# Side-chain replacements in a minibinder against a GspE N-terminal domain

The target is a bacterial type II secretion system protein GspE N-terminal domain-containing protein, possibly represented here by a single domain.

Target sequence: MLHVTKTTIIKPAESMPKKLAKKLLGEILQEAGLVSAAQIQIALQDQSIYDDMRIGEILALRGWLKQETADFFAERFPALVKQPNKKPLGVYLKEAALLDDHQIKILLAEQQKNPTPRIRFGKLVVLKGWLKQDTVDFFLDNLAARAEQDKVYISQTVLKTLTNHPFPNK

Starting 73-residue minibinder: SEEEERERRSNKRKLRLLQPVIEELAGRIDGDEALQRRYARVRGLFASADELTTVEAEEALIEEANSLVRALQ

Modelled complex:
Amino acid sequence: MLHVTKTTIIKPAESMPKKLAKKLLGEILQEAGLVSAAQIQIALQDQSIYDDMRIGEILALRGWLKQETADFFAERFPALVKQPNKKPLGVYLKEAALLDDHQIKILLAEQQKNPTPRIRFGKLVVLKGWLKQDTVDFFLDNLAARAEQDKVYISQTVLKTLTNHPFPNK
Amino acid sequence: SEEEERERRSNKRKLRLLQPVIEELAGRIDGDEALQRRYARVRGLFASADELTTVEAEEALIEEANSLVRALQ
């Protein structure tokens, strides 16, 4: 029985007022550990003066966040949270412009260097000092929940994502 | 064109926001001669920012200012 077969699925964020959507972005960024409450308050004060600037633009102008990261959370995050098929943590961190390909390669090489037991990707990111634990936890809680499965699967999944796909199953 | 006029108005507002941000960085610039030269150049450009007449020039100043802000955070 399909409980959504005949009802139109309407995403609430698409019908929300522009002002409310801006406040939601600030809360998301704060929960992700990417900006502080004080920084959000300063950006809101700036926006009251420059009312055609988006909060993400202001945070980027002040040097507190990359514009690409703000765009990820404003434009992609709401839909990604609702998707049932979750991708590995590193894929989301790259899409958010919080890691680049070079950093991901370093982490994978380090995982291969110490294969037993293999250190989780998110733990390595924090150990390198590249992202805060709060940020990694936010992504695990909201986007990459399946990446918390068995450590063996997490490591194998990340490796498959970064290597070309051979013919694994015929 | 109207798009250029909108972009120029937007850029002027960004420059107004950045001006006090740049001024506050003066206290963080010590001991690094290269940063001191970058800061002095950016401050000089902000003093004459009203004289910029192209979107490209405005965006270049915004980006250089933003890069300096990030370097001193």

The site spans target residues Asp46 to Gln67, combining helices and loops. It offers nonpolar surface at Tyr50, Met53, Ile58 and Leu61, charges such as Asp52, Glu57 and Arg62, and exposed backbone. The binder approaches with helices 1 and 3 and its C-terminal tail.

All structures and binding outcomes here are computed, and none is measured. Each variant is built on and compared with the baseline, the best design so far, which is initially the starting sequence.

## 1. Val21Thr

Binder Val21, in helix 1, only grazes target Arg62. With threonine there, predicted binding is weaker. The variant has no reliable modelled pose, and so marginal an original contact does little to explain the loss.

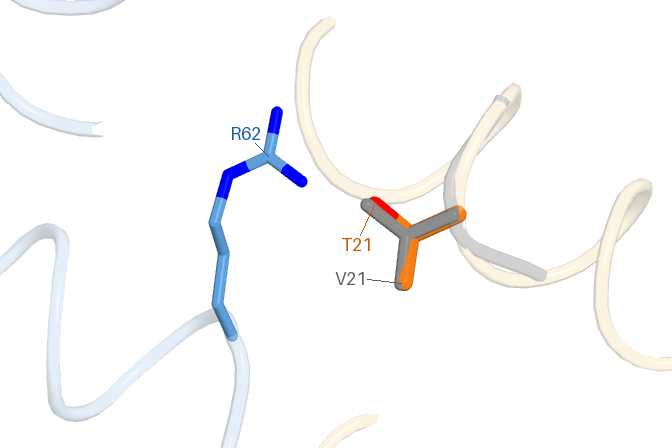
Val21Thr near target Arg62, overlaid on the baseline pose, with the old side chain gray, the new one orange and target residues blue. Throughout, dashed lines are the polar contacts of just the one model drawn; some don't hold up in repeat predictions, and the text doesn't count them.

## 2. Gln73Glu

Gln73, in the binder's tail, hydrogen-bonds to the backbone of target Arg62. Glutamate brings a large predicted loss, and the complex cannot be placed with confidence. Glutamate has a similar shape but no amide hydrogen to donate, which may matter opposite a backbone carbonyl.

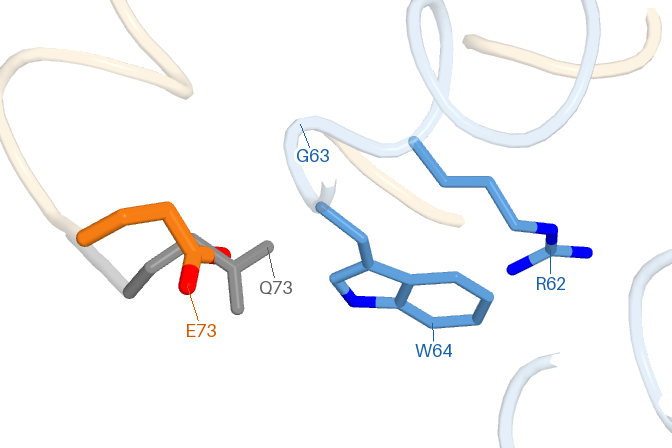
Gln73Glu with target Arg62, Gly63 and Trp64.

## 3. Leu18Met

Binder Leu18, in helix 1, rests against target Leu61. Predicted binding is much weaker with methionine, and no dependable pose emerges. Both residues are nonpolar, so leucine's compact, branched shape probably counts.

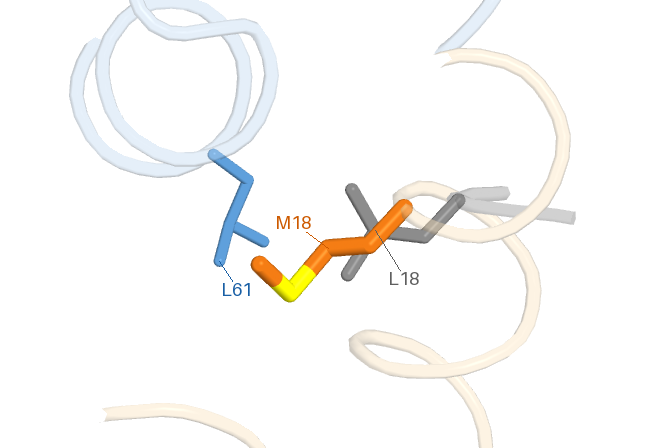
Leu18Met beside target Leu61.

## 4. Arg13Ile, Lys14Tyr, Asn66Leu and Val69His

In binder helix 1, Arg13 contacts target Tyr50 and forms a salt bridge with Asp52, while Lys14 lies against target Met53 and Leu61. In helix 3, Asn66 touches target Leu61 and hydrogen-bonds to the Ala60 and Leu61 backbone, and Val69 skims target Arg62 and Gly63.

Together, the replacements cause a large predicted loss and leave the pose uncertain. Leucine cannot make asparagine's side-chain hydrogen bonds, but no single replacement can be blamed.

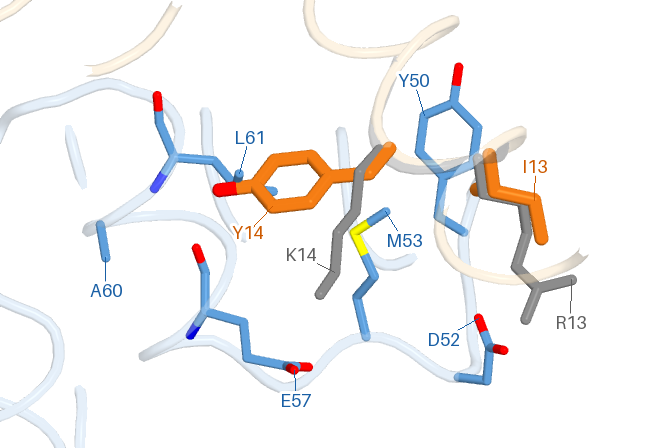
Lys14Tyr and Arg13Ile overlaid on the baseline pose, with target Tyr50, Asp52, Met53, Glu57, Ala60 and Leu61.

## 5. Arg70Gln

Binder Arg70, in helix 3, lies against target Gly63. Glutamine leaves predicted binding essentially unchanged, so the baseline stays. The new side chain only brushes target Gly63 and Leu65, suggesting that arginine's charge and contact contribute little.

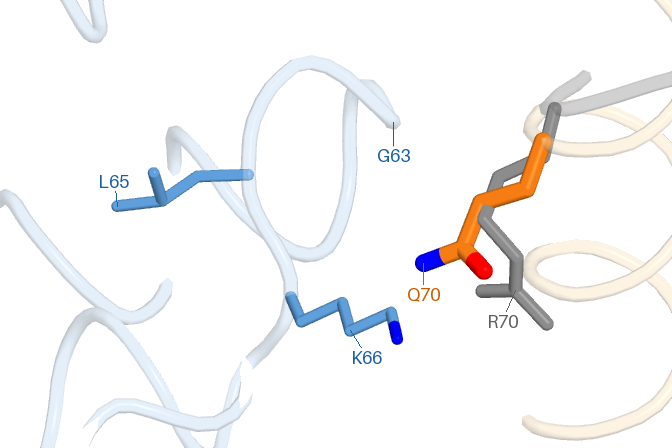
Arg70Gln with target Gly63, Leu65 and Lys66.

## 6. Arg70Tyr

The same binder arginine, which touches target Gly63, is replaced with tyrosine. The result is a predicted gain, and this variant becomes the baseline. Tyr70 keeps the Gly63 contact and hydrogen-bonds to the backbone of target Ala60 and Leu65. Its rigid ring probably covers the glycine while positioning the hydroxyl for those bonds.

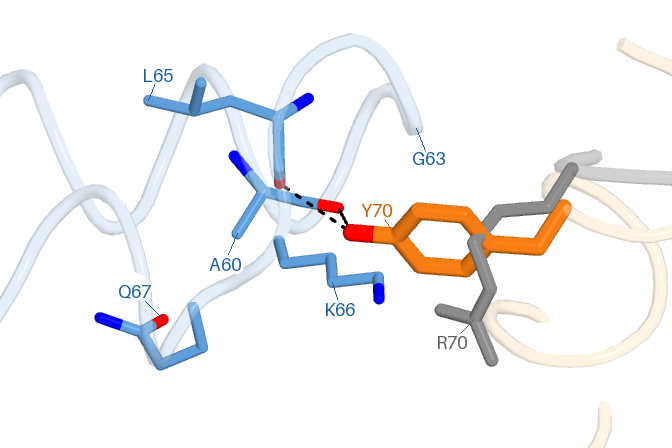
Arg70Tyr with target Ala60, Gly63, Leu65, Lys66 and Gln67.

## 7. Val21Thr with Tyr70 present

In the current baseline, binder Val21 sits against target Arg62. Threonine produces a predicted loss. Thr21 retains that contact and hydrogen-bonds to the target Leu61 backbone, and binder Gln73 gains a bond to the Gly63 backbone.

However, binder Asn66 loses its bonds to the target Ala60 and Leu61 backbone, and binder Leu17 loses contact with target Asp46. The new bonds apparently do not compensate in this setting.

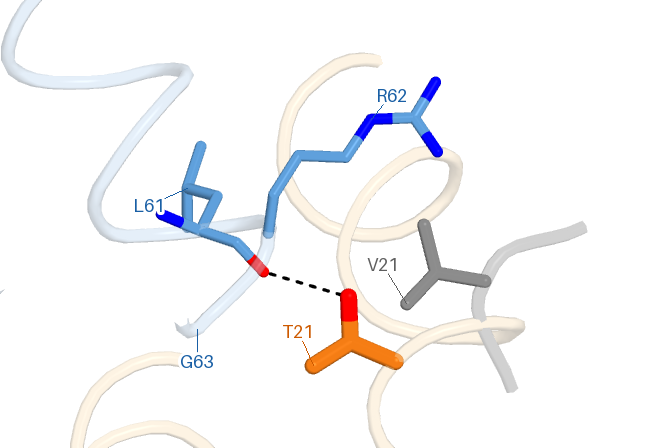
Val21Thr with target Leu61, Arg62 and Gly63.

## 8. Lys14Met

Binder Lys14 lies along target Met53 and Leu61. Methionine makes predicted binding much weaker, with no trustworthy pose. Nonpolar contact alone seems insufficient here. Lysine's charge may matter, although it has no modelled salt bridge to the target.

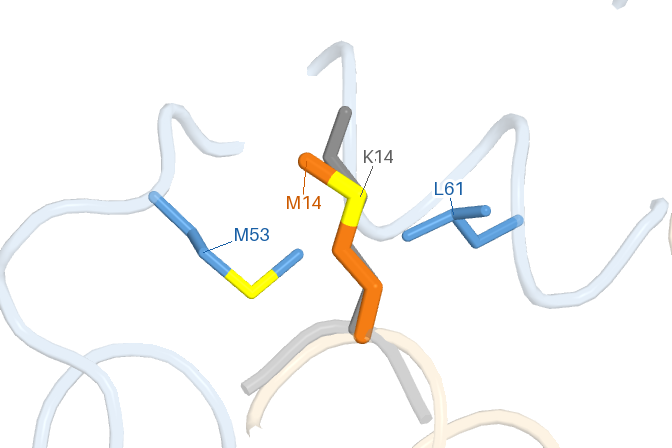
Lys14Met with target Met53 and Leu61.

## 9. Gln73Phe

This replacement puts an aromatic ring in place of binder Gln73, which hydrogen-bonds to the target Arg62 backbone. Predicted binding weakens. Phe73 leans on target Trp64 instead, but that contact apparently cannot replace the bond. Like glutamate, phenylalanine lacks a side-chain donor.

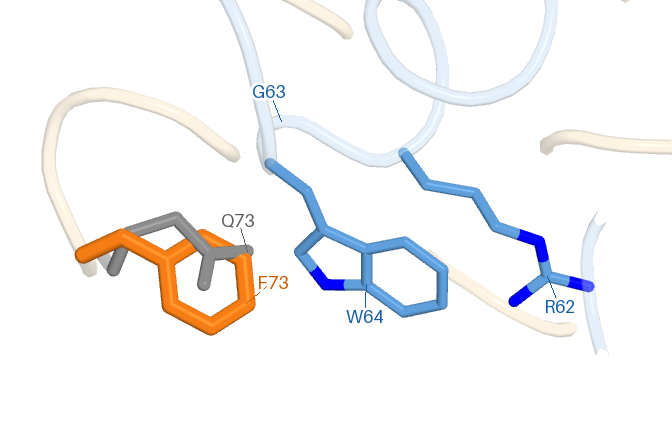
Gln73Phe with target Arg62, Gly63 and Trp64.

## 10. Leu18Phe

Binder Leu18, in contact with target Leu61, becomes phenylalanine. A large predicted loss follows, and the binder's placement is unresolved. Taken with methionine, this suggests a close fit that neither a flexible chain nor a broad ring reproduces.

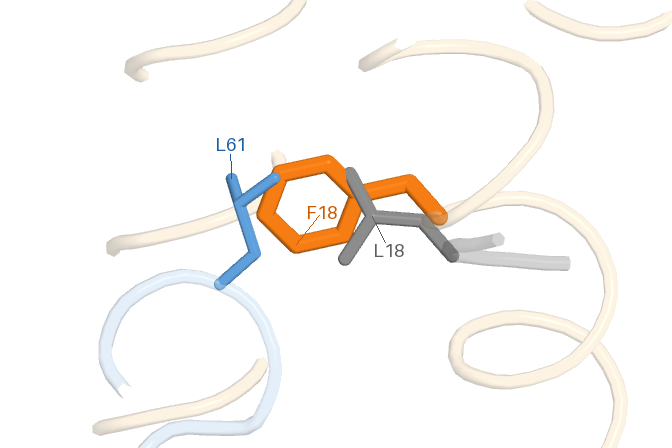
Leu18Phe beside target Leu61.

## 11. Arg13Tyr, Lys14Val, Leu18Trp and Val69Gln

Binder Arg13 touches target Tyr50 and pairs with Asp52. Binder Lys14 meets target Met53 and Leu61, Leu18 also meets Leu61, and Val69 contacts target Arg62.

Predicted binding is far weaker for the combination, which yields no credible pose. The earlier single replacements make positions 14 and 18 plausible causes, but the effects cannot be separated.

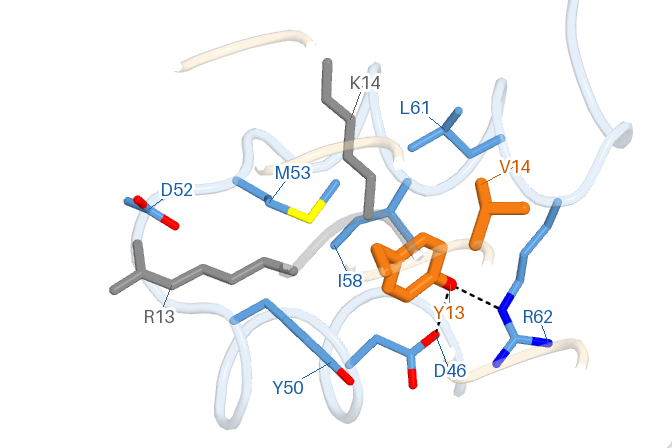
Arg13Tyr and Lys14Val with target Asp46, Tyr50, Asp52, Met53, Ile58, Leu61 and Arg62.

## 12. Lys14Glu

Glutamate reverses the charge of binder Lys14, which rests on target Met53 and Leu61. The predicted loss is large, and the pose is indeterminate. Since neutral methionine also fares badly, repulsion alone is an unlikely explanation. The position may need lysine's long chain and positive tip together.

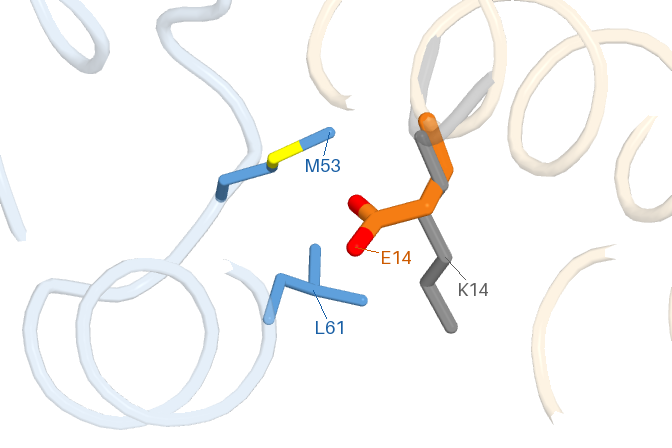
Lys14Glu overlaid on the baseline pose, with target Met53 and Leu61.

## 13. Leu17Ile

Binder Leu17, in helix 1, nestles among target Asp46, Tyr50, Met53 and Ile58. With its isomer isoleucine, predicted binding is weaker. Ile17 keeps the other contacts but trades Ile58 for Arg62, and binder Gln73 shifts its bond from the target Arg62 backbone to that of Gly63. Branching closer to the main chain probably shortens the reach toward Ile58.

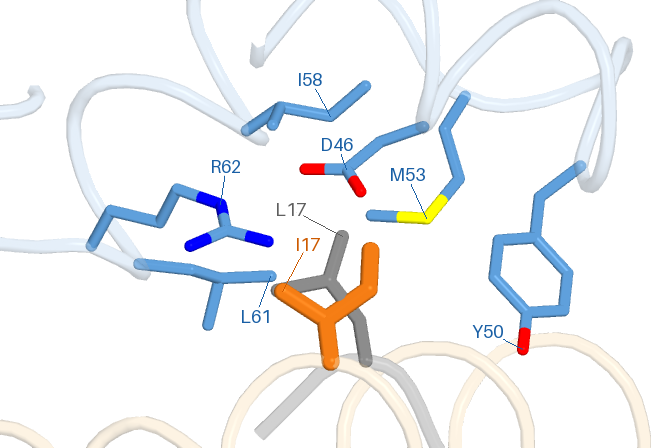
Leu17Ile with target Asp46, Tyr50, Met53, Ile58, Leu61 and Arg62.

## 14. Leu17Ala

Alanine trims binder Leu17, which touches target Asp46, Tyr50, Met53 and Ile58, to a methyl group. This gives a large predicted loss and no convincing pose. The largely nonpolar hollow is probably left unfilled, consistent with the smaller penalty for isoleucine.

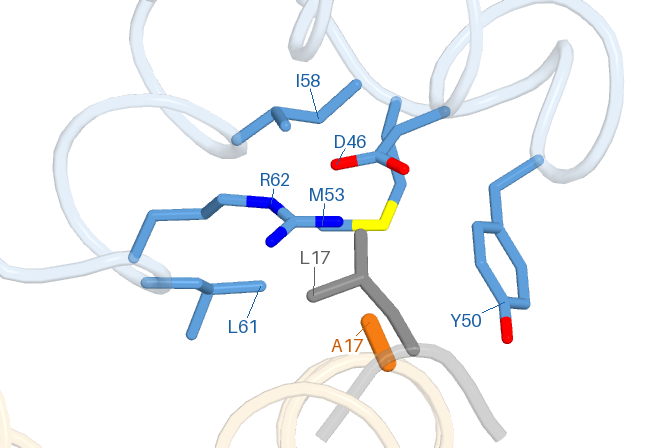
Leu17Ala with target Asp46, Tyr50, Met53, Ile58, Leu61 and Arg62.

## 15. Arg13Ser

Binder Arg13 lies against target Tyr50 and Asp52, forming a salt bridge with the latter. Serine makes predicted binding much stronger and is carried into the baseline.

Ser13 hydrogen-bonds to the target Asp51 backbone and touches Met53. Binder Arg9 takes over the salt bridge to target Asp52, and binder Asn66 gains contact with target Leu61. A small polar residue may let helix 1 settle against this loop while a neighbour supplies the charge.

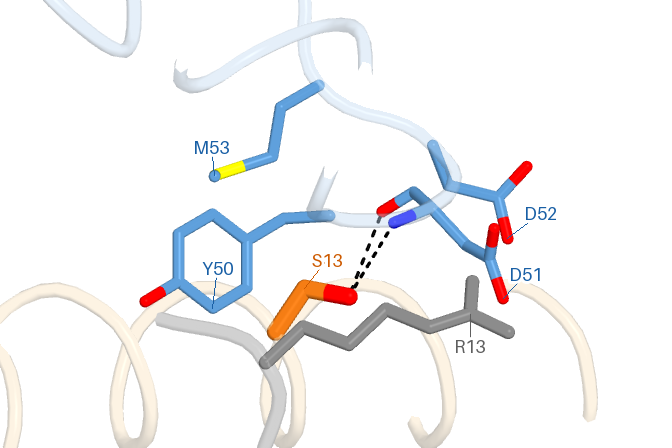
Arg13Ser with target Tyr50, Asp51, Asp52 and Met53.

## 16. Ser67Asp

Binder Ser67, in helix 3, has no persistent contact with the target. Predicted binding is about the same with aspartate, which is not retained. Asp67 also makes no lasting contact, so the added charge probably lies outside the interface.

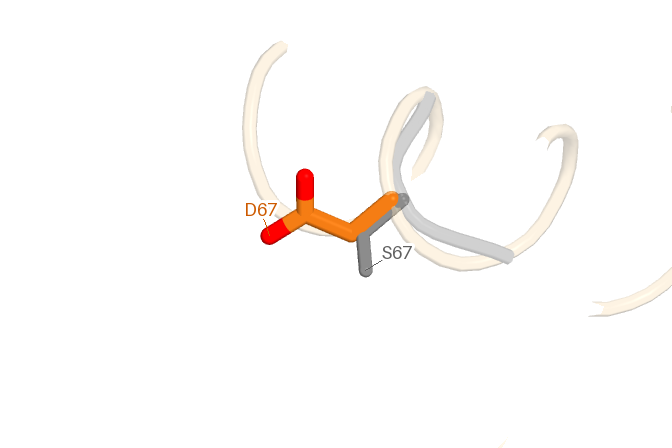
Ser67Asp, with no target residue close enough to be drawn.

## 17. Arg9Ala, Ser10Lys, Pro20Gln and Val21Thr

These replacements all lie in binder helix 1. Arg9 forms a salt bridge with target Asp52, and Ser10 hydrogen-bonds to that residue's backbone. Pro20 grazes target Tyr50, and Val21 contacts target Arg62. The set produces a predicted gain and becomes the baseline.

Ala9 only brushes target Asp52. Lys10 keeps the backbone bond, lies against target Asp52 and Met53, and forms a salt bridge with Glu57, though it also approaches the like-charged Arg54. Gln20 lightly touches target Asp46, Tyr50 and Arg62, while Thr21 stays against Arg62.

Elsewhere, binder Ser13 gives up its Asp51 backbone bond and Met53 contact for a hydrogen bond to target Asp52, and binder Glu24 pairs with target Arg62. The new salt bridges may help, and removing proline may regularize the helix, but no replacement is isolated. Thr21, unfavourable alone, may simply be tolerated here.

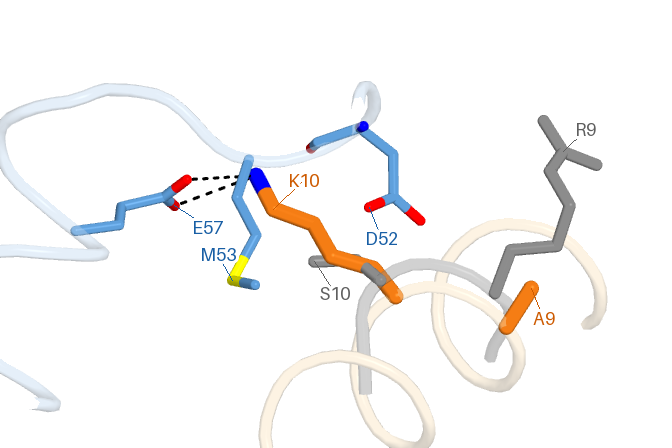
Ser10Lys and Arg9Ala with target Asp52, Met53 and Glu57.

## Final design and target preferences

The best design carries Arg9Ala, Ser10Lys, Arg13Ser, Pro20Gln, Val21Thr and Arg70Tyr. Its predicted binding is much stronger than that of the starting design, and its interface is modelled with confidence.

Final sequence: SEEEERERAKNKSKLRLLQQTIEELAGRIDGDEALQRRYARVRGLFASADELTTVEAEEALIEEANSLVYALQ

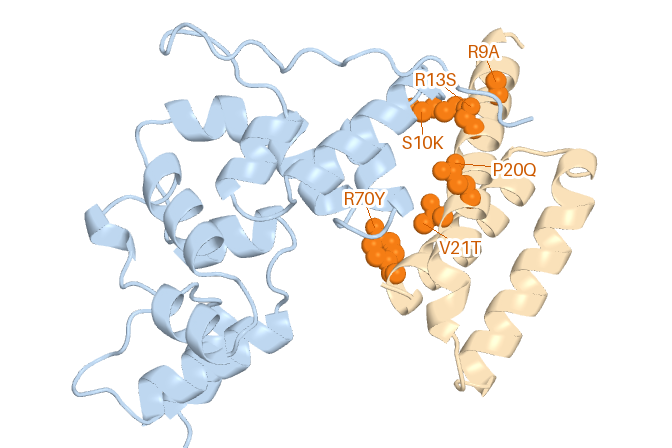
The final complex, with the target pale blue, the binder pale orange and side chains that differ from the start as orange spheres.

The predictions favour a closely fitted nonpolar centre, with binder Leu17 against target Tyr50, Met53, Ile58 and Leu61, and binder Leu18 and Lys14 against Leu61. They disfavour shrinking or rebranching Leu17, placing methionine or phenylalanine at 18, and making position 14 neutral or acidic.

Around this centre, they favour hydrogen bonds to the target backbone: binder Tyr70 to Ala60 and Leu65, and the Gln73 amide to Arg62. Glutamate and phenylalanine at 73 are best avoided. Binder Asn66 also bonds to the target backbone, at Ala60 and Leu61, although it is never varied alone.

Beside the target's Asp52 loop, the predictions prefer small, polar serine to arginine at binder position 13. Salt bridges from binder Lys10 to target Glu57 and from binder Glu24 to target Arg62 flank the final interface, but their individual value is untested. Threonine at binder position 21 is disfavoured as a lone replacement.